Scientist: A lysine on one of the target's strands, paired with an aspartate from the nanobody, marks out this site. The target is 3-methyl-2-oxobutanoate hydroxymethyltransferase from Flavobacterium.

Target sequence: MKKSLFLLVSLFAISSSFSQENEVRKCIDDFFIAFHLKDTTQLKKMCHEEIIMCTVSTKNKGTKLKNDGFDVFLKSIASIPSNVIFLEKLLDYRIEIDGDLAHVWTPYEFFVNEKLSHQGVNSFTLIKEYDNLWKIVYIIDTRKMKSL

Starting nanobody: QVQLVESGGGSVQAGGSLRLSCAASGKLDSNYAVGWFRQAPGKEREGVAALVVDLQLTYYADSVKGRFTVSLDNAKNTVYLQMNSLKPEDTALYYCAADRGDDDDLLRPSDYEYWGQGTQVTVSA

Modelled complex:
């Protein structure tokens, strides 16, 4: 009886931890599905209304932090012509969860019309809201052009 | 290192058209933006139009929207500015500029790294 109860508790704990990580990963995957479809309505739904988006880039011998603006991002996505196909390929997921807070680190490659444009890393911060849904509250990325 | 050379400037009467060319030496084949800027005597340099090369996003100043069109010829590594329905207020020295494009404000001159020498456009009444 005690050994059987311990086994059931261990299986439930493993399944619960795996389920949380899968939920966070699914949120990231669904964000990129919406991104690749240029579905700005879905992109907005997946993000917190106070989301902050930034880019870290190096220009003119210095590092620049650029606040991209989520509304500007959505307008840009909507403006991309239908014949331009882009793909952000995530190379890995490093996920850390503490209760209702998650962080996801995703190295990526970005392609336009099947041609590598740039690569970098995304850093996502997510929160789980009162409806038990994960929402993205912060995105910051690096961009590194293909070396030439 | 990208070098930019503008051409196609000249004199035209109001209502006329001109096409400016910006020939690039070096790579514009990745995440570059190309912007067109102008500077009239006694005024600051202002953004006119911009193109994000691989995503084909275009941006225009309100004063030229509907009249000017920016486009790219990949084979020639050349960006064009087609200027229609020209007005005397379009008279200026026109520059092309290039930057490795991750900048949301593509009409801001201070964000561009590489610059051409300029080509004069004069529109008479």

How do they meet?

Colleague: Numbering sequentially along each chain, with no antibody scheme, that lysine is target K66. It and target K59 and K64 form salt bridges with the binder's acidic CDR3 loop. In CDR2, binder L55 rests against a hydrophobic patch of target F86, F110 and V112. All structures and binding changes here are computed, not measured.

Scientist: What happens to binding if we go with Q56→W, D99→E, D103→W and D104→E in the binder?

Colleague: It is predicted to get much weaker. In the parent, the best design so far, binder D99 and D103 pair with target K59 and K66, Q56 lies against target P81 and V84, and D104 sits near the like-charged target D68. The mutant cannot be placed reliably. Added bulk and a lost charge pair are plausible causes.

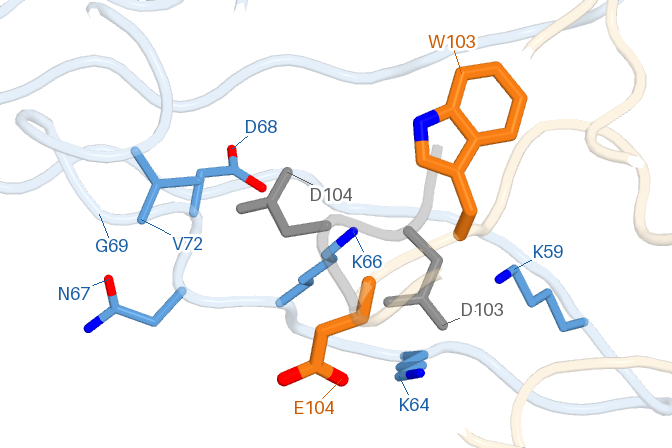
D104→E and D103→W laid onto the parent's pose near target K66 and D68, with old side chains gray, new ones orange and target residues blue. Each close-up shows one of several predicted models, with close polar atoms joined by dashes; the text follows the consensus of the predictions, so the two can differ.

Scientist: Tell me what N31→M, Q56→V, D99→Q and D104→M do to affinity.

Colleague: They lower the predicted affinity, and no dependable pose emerges. Methionine at binder 104 would remove the repulsion with target D68, but glutamine at 99 cannot keep the salt bridge to target K59. The side chains meeting target M145, P81 and V84 change too, so the cause is unresolved.

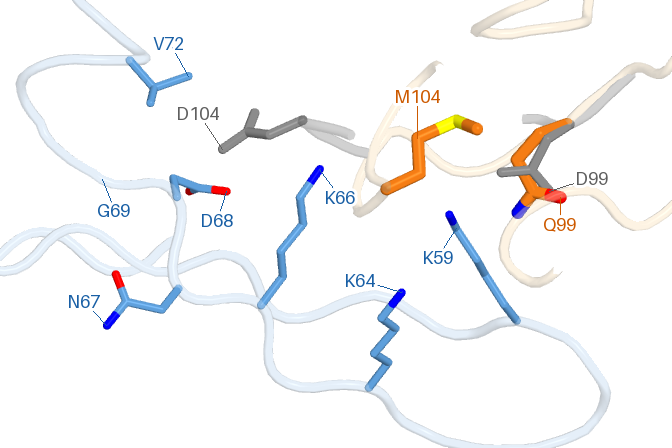
D104→M and D99→Q laid onto the parent's pose near target K59 and D68.

Scientist: Briefly: L57→Y, D102→L and E113→G, and binding?

Colleague: They impair it severely in the prediction. In the parent, binder L57 nestles against target S76, S79 and I80, D102 leans on target R143, and E113 has no stable partner. Tyrosine may be too large for its spot, though the mutant's placement is too uncertain to show that.

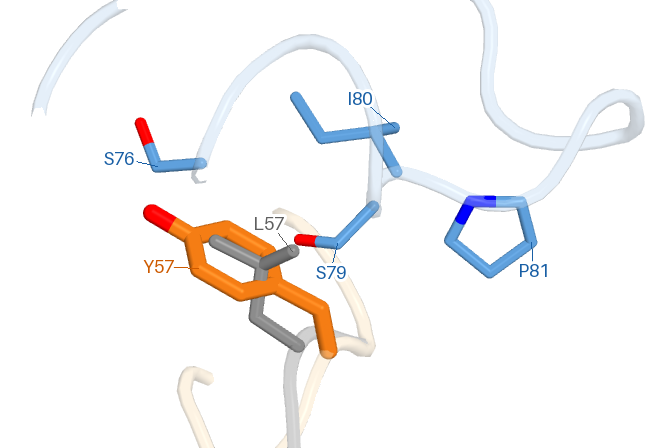
L57→Y beside target S76, S79 and I80.

Scientist: Is combining L57→N, G101→S, D103→E and R108→D harmful or helpful to the complex?

Colleague: Helpful, as modelled, and this mutant becomes the parent. Binder N57 still touches target I80 and now hydrogen-bonds to target S76, while the backbone of binder T58 bonds to target S79. Binder E103 stays against target K66, but moves its salt bridge to target K59 and bonds to target S57. Binder D108 takes over the pairing with K66, where arginine had no lasting contact, and S101 grazes target M145. Binder Q56 and D102 lose their contacts with target V84 and R143. A polar group beside serine and an acid beside lysine both make sense, but neither is tested alone.

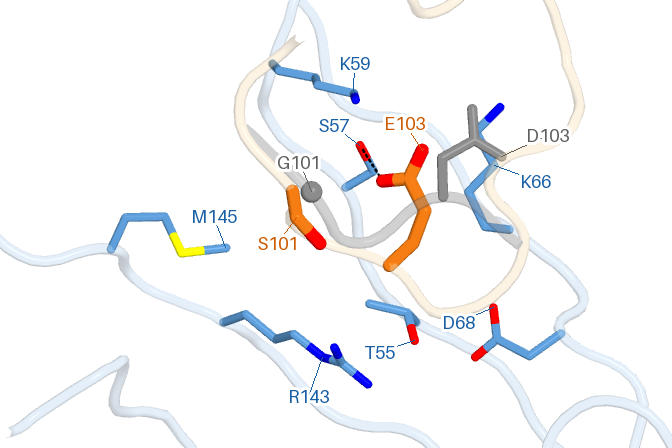
D103→E and G101→S near target S57, K59, K66 and M145.

Scientist: Is binding enhanced by the mutant with L55→E, T58→R, D105→I and D111→E?

Colleague: No, predicted binding is greatly diminished, with no trustworthy pose. Binder L55 sits among target I80, F86, F110 and V112, where burying a charge would probably be costly. The other replacements could disturb binder T58's bonds to target S79, D111's salt bridges to target K64 and K66, and D105's light touch on target D68.

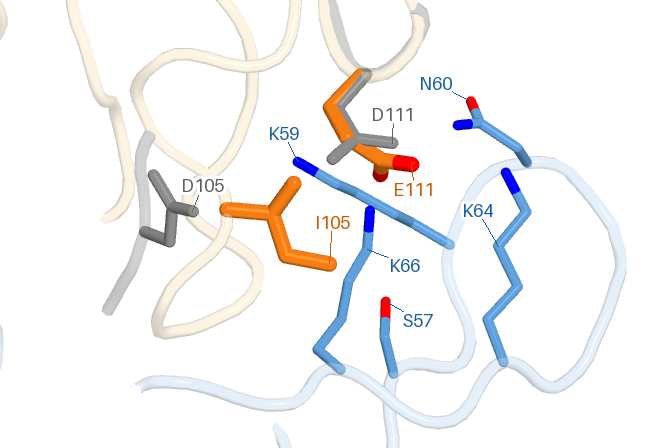
D111→E and D105→I laid onto the parent's pose, with target K59, K64 and K66.

Scientist: Judge the S110→A mutant: does binding drop?

Colleague: No, it is expected to hold about steady, and the parent keeps its serine. Binder S110 only brushes target N60, while A110 bonds through its backbone to target K61. The hydroxyl seems to contribute little in this parent.

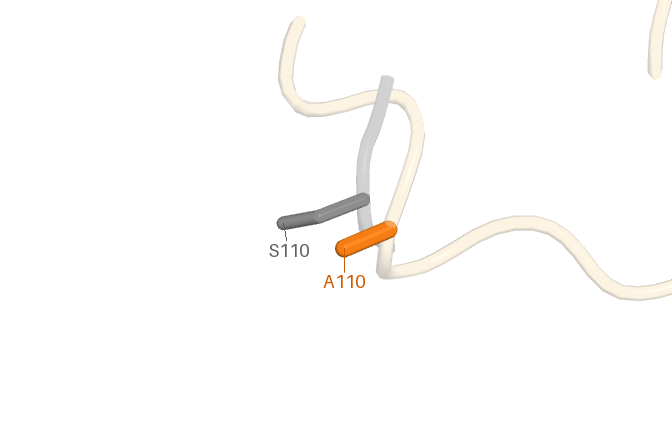
S110→A, with no target residue near enough to draw.

Scientist: What happens to binding with S30→Y, Q56→G and E103→D?

Colleague: It gets far weaker in the model. Binder Y30 gains packing against target K146 and L148, but G56 hardly reaches target P81. The shorter D103 loses the links to target S57 and K59 and only skims K66. The pose shifts, rearranging CDR2's hydrogen bonds to target S76 and S79. Lost reach at binder 56 and 103 may outweigh the new packing.

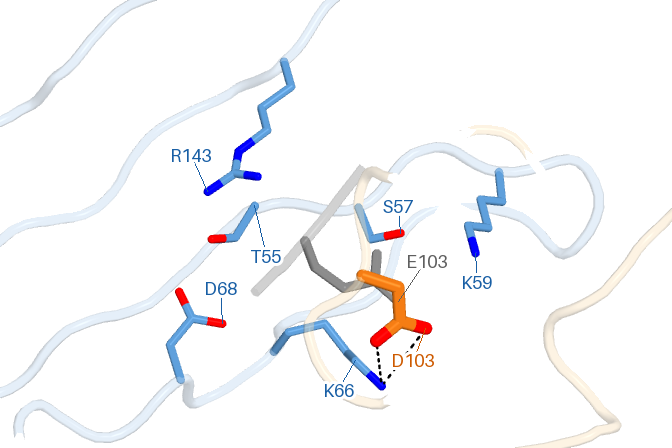
E103→D near target S57, K59 and K66.

Scientist: Tell me what L55→W and D111→W do to affinity.

Colleague: They lower it sharply, by prediction, and leave the pose undetermined. Tryptophan is hydrophobic but may not fit where leucine meets target F86 and F110. At binder 111 it also removes the charge that pairs with target K64 and K66. Either could account for the loss.

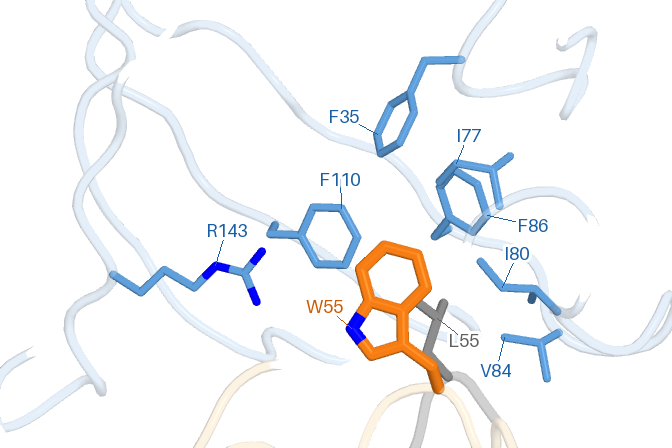
L55→W among target I80, V84, F86 and F110.

Scientist: Briefly: D29→P, L55→F and E103→D, and binding?

Colleague: They greatly impair computed binding, and the mutant has no convincing placement. Proline could bend the loop where binder D29 meets target L148, phenylalanine could crowd the hydrophobic patch, and aspartate could fall short of target S57 and K59. These possibilities cannot be separated.

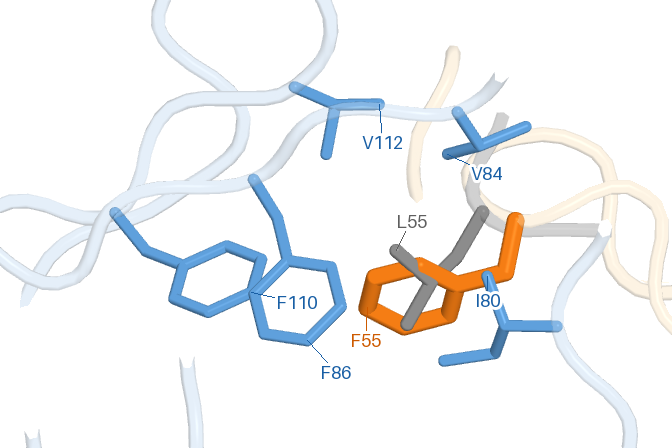
L55→F among target I80, F86, F110 and V112.

Scientist: Are D29→Y and R100→Y harmful or helpful to the complex?

Colleague: Helpful, the prediction says, and both are carried forward. Binder Y29 lies against target L148, as the aspartate does. Binder Y100 keeps the backbone bond to target K59 and moves its packing from target L148 to M145. Binder N31 and D102 gain hydrogen bonds to the backbones of target S117 and T58, while E103 lets go of target S57 and K59. An aromatic ring suits methionine, and removing an arginine near a lysine may also help.

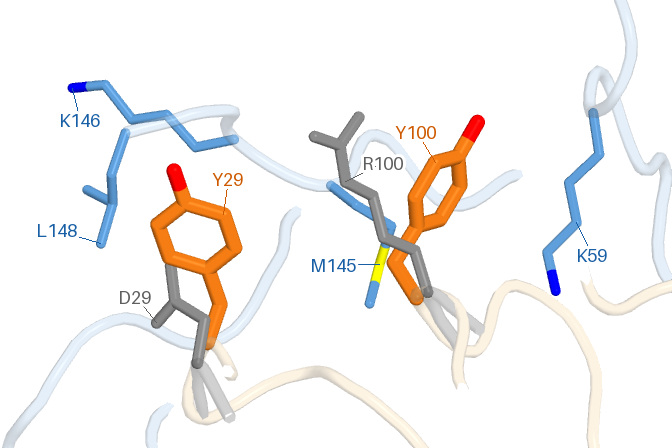
R100→Y and D29→Y near target K59, M145 and L148.

Scientist: Is binding enhanced by S30→N, Y59→S and D102→T?

Colleague: Yes, modelled binding is enhanced, making this the parent. Binder N30 adds a faint contact with target L116, and S59 gives up the tyrosine's contacts with target V72 and S76. Binder T102 retains the hydrogen bond to target S57 and packing against S57 and K59, but loses the salt bridge and the bond to target T58. Binder E103 now pairs with target K59 instead, and D104 shifts its packing from target D68 to V72 and F73. The gain may come from CDR3 resettling, since the replaced residues mostly lose contacts.

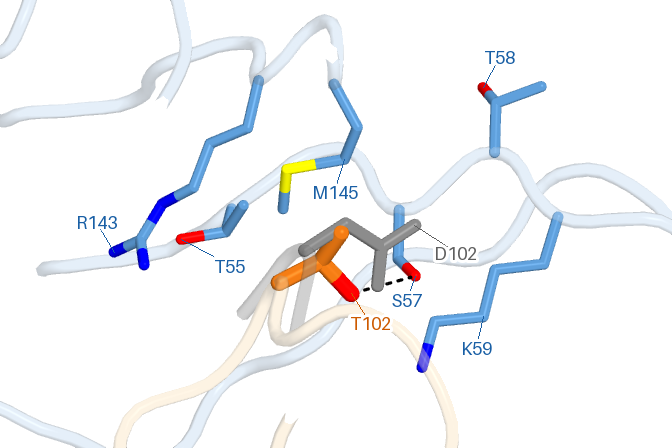
D102→T beside target S57, T58 and K59.

Scientist: Judge N30→L, N57→F and D99→N: does binding drop?

Colleague: Yes, it is predicted to drop steeply, with no reliable pose. Phenylalanine cannot supply binder N57's hydrogen bond to target S76, which is one likely cost. Changing binder D99 against target K59, or N30 near target K115 and L116, may add to it.

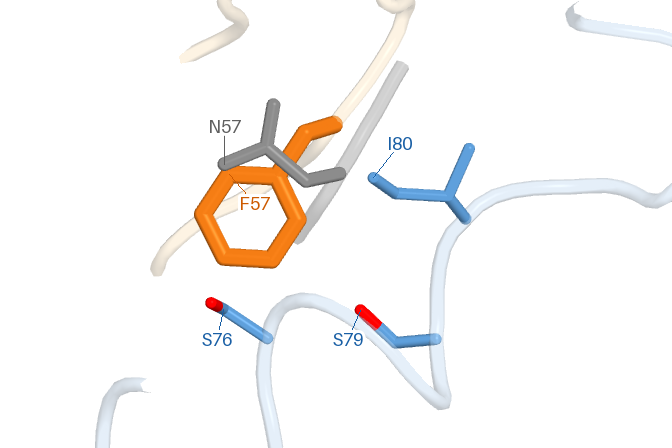
N57→F beside target S76, S79 and I80.

Scientist: What happens if we go with N57→T alone?

Colleague: Predicted binding gets much weaker. Threonine touches target I80 but loses the hydrogen bond to target S76. Binder L55 also parts from I80, T58 loses its backbone bond to target S79, and T102 its bond to target S57. New salt bridges to target K59 and R143 do not compensate. Since threonine is polar too, asparagine's reach and shape probably matter for seating CDR2.

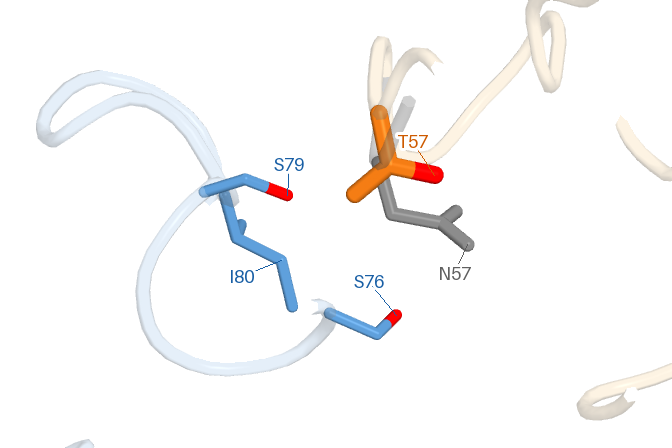
N57→T beside target S76, S79 and I80.

Scientist: Tell me what Y29→K, N30→Q and S101→F do to affinity.

Colleague: They lower the computed affinity. Binder K29 loses the tyrosine's slight contact with target S147, while Q30 bonds to the backbone of target L116 and F101 meets target H118. Despite these and other gains, binder E103, D104 and D105 lose links to target K59, V72 and D68, respectively. Disturbing that stretch of CDR3 may cost more than the new contacts return.

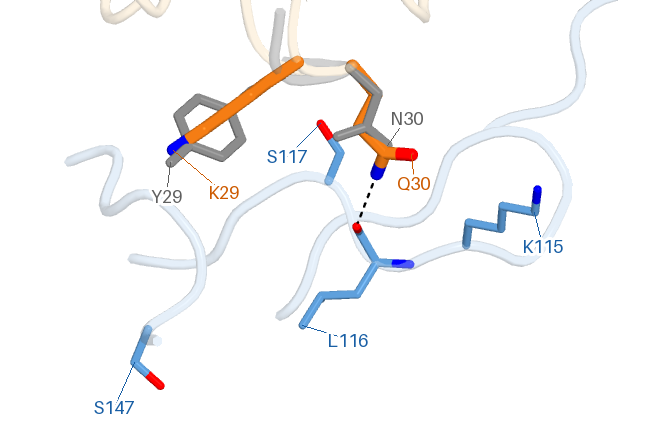
N30→Q and Y29→K near target K115, L116 and S147.

Scientist: Briefly: D54→R, E103→D and D111→V, and binding?

Colleague: They are expected to impair it badly, and the pose is unresolved. In the parent, binder D54 touches target V112 and bonds to target S117, while E103 pairs with target K59 and D111 with target K64 and K66. Removing two acids and adding an arginine probably suits this lysine-rich site poorly.

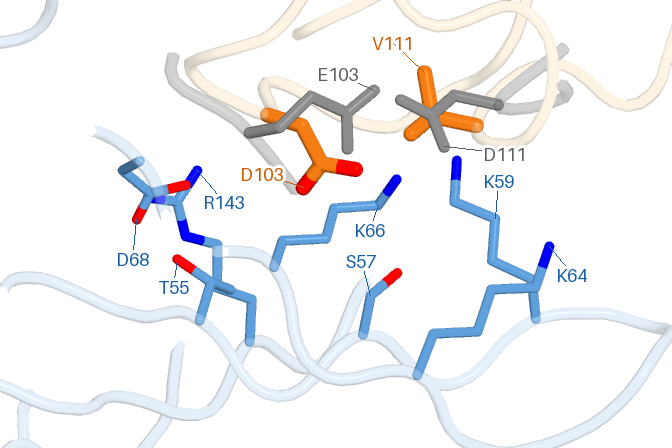
E103→D and D111→V near target K59, K64 and K66.

Scientist: Is L55→R harmful or helpful to the complex?

Colleague: Very harmful in the prediction. This replacement alone leaves the binder without a credible pose. Leucine fits against target I80, F86, F110 and V112, and a long, charged side chain would be hard to bury there. A need for a compact hydrophobic residue would also fit the mutants carrying glutamate, tryptophan and phenylalanine.

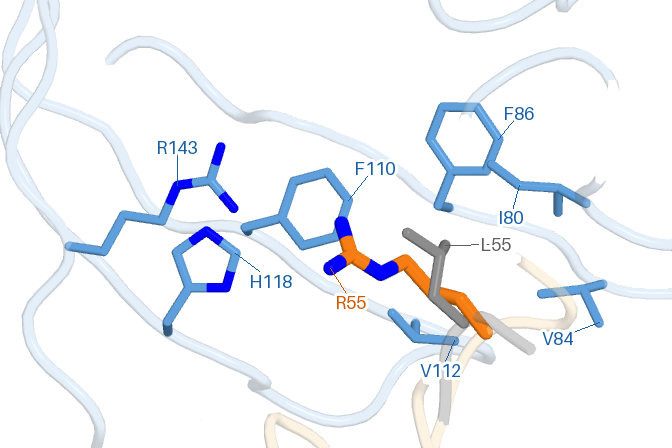
L55→R laid onto the parent's pose among target I80, F86, F110 and V112.

Scientist: Is binding enhanced by the E103→Q mutant?

Colleague: Yes, it is predicted to be enhanced, and the replacement is kept. Binder Q103 stays against target K66 but gives up the salt bridge to target K59, while binder N30 gains a bond to the backbone of target L116. The local contacts do not explain the gain. Perhaps glutamine preserves glutamate's length while easing repulsion in a very acidic loop.

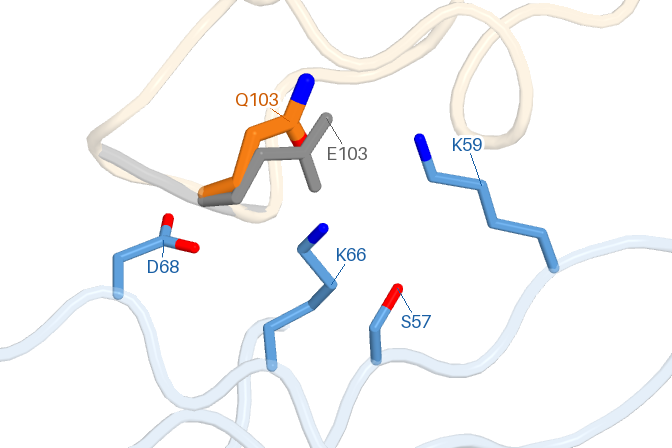
E103→Q near target K59, K66 and D68.

Scientist: Which design comes out best overall?

Colleague: That one, with predicted binding far better than at the start. It carries D29→Y, S30→N, L57→N, Y59→S, R100→Y, G101→S, D102→T, D103→Q and R108→D.

Final sequence: QVQLVESGGGSVQAGGSLRLSCAASGKLYNNYAVGWFRQAPGKEREGVAALVVDLQNTSYADSVKGRFTVSLDNAKNTVYLQMNSLKPEDTALYYCAADYSTQDDLLDPSDYEYWGQGTQVTVSA

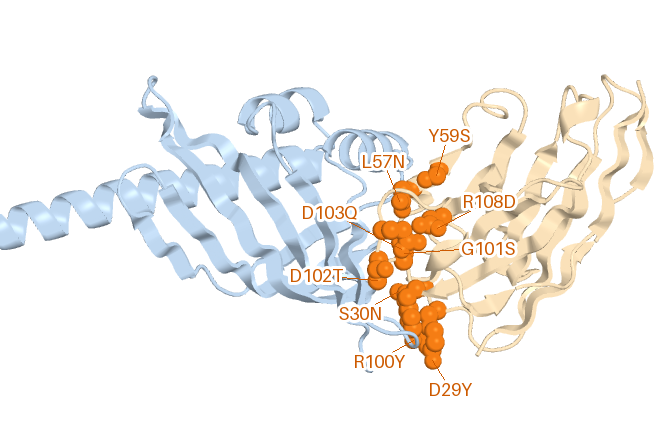
The whole final complex, with the target pale blue, the binder pale orange and side chains that differ from the start as orange spheres.

Scientist: So what does this target want from a binder?

Colleague: In CDR2, the predictions favor leucine at 55 against the hydrophobic patch and asparagine at 57 bonding to target S76. In CDR3, they favor neutral glutamine over glutamate at 103, against target K66. Single replacements support these choices.

The rest is inferred from contacts and combined replacements. Binder D108 and D111 supply acids for target K66, with D111 also reaching target K64. Binder Y100 offers a ring to target M145, T102 a small polar group to target S57, and D104 an acid to target R143. Binder N30, N31 and D54 hydrogen-bond along target L116 and S117.

The predictions argue against charge, and probably aromatic bulk, at binder 55, and against threonine, and probably aromatics, at 57. More tentatively, they disfavor shortening 103 or replacing the aspartate at 111. Extra salt bridges alone are a poor guide here: the favored design keeps CDR2 closely fitted and places its acids selectively.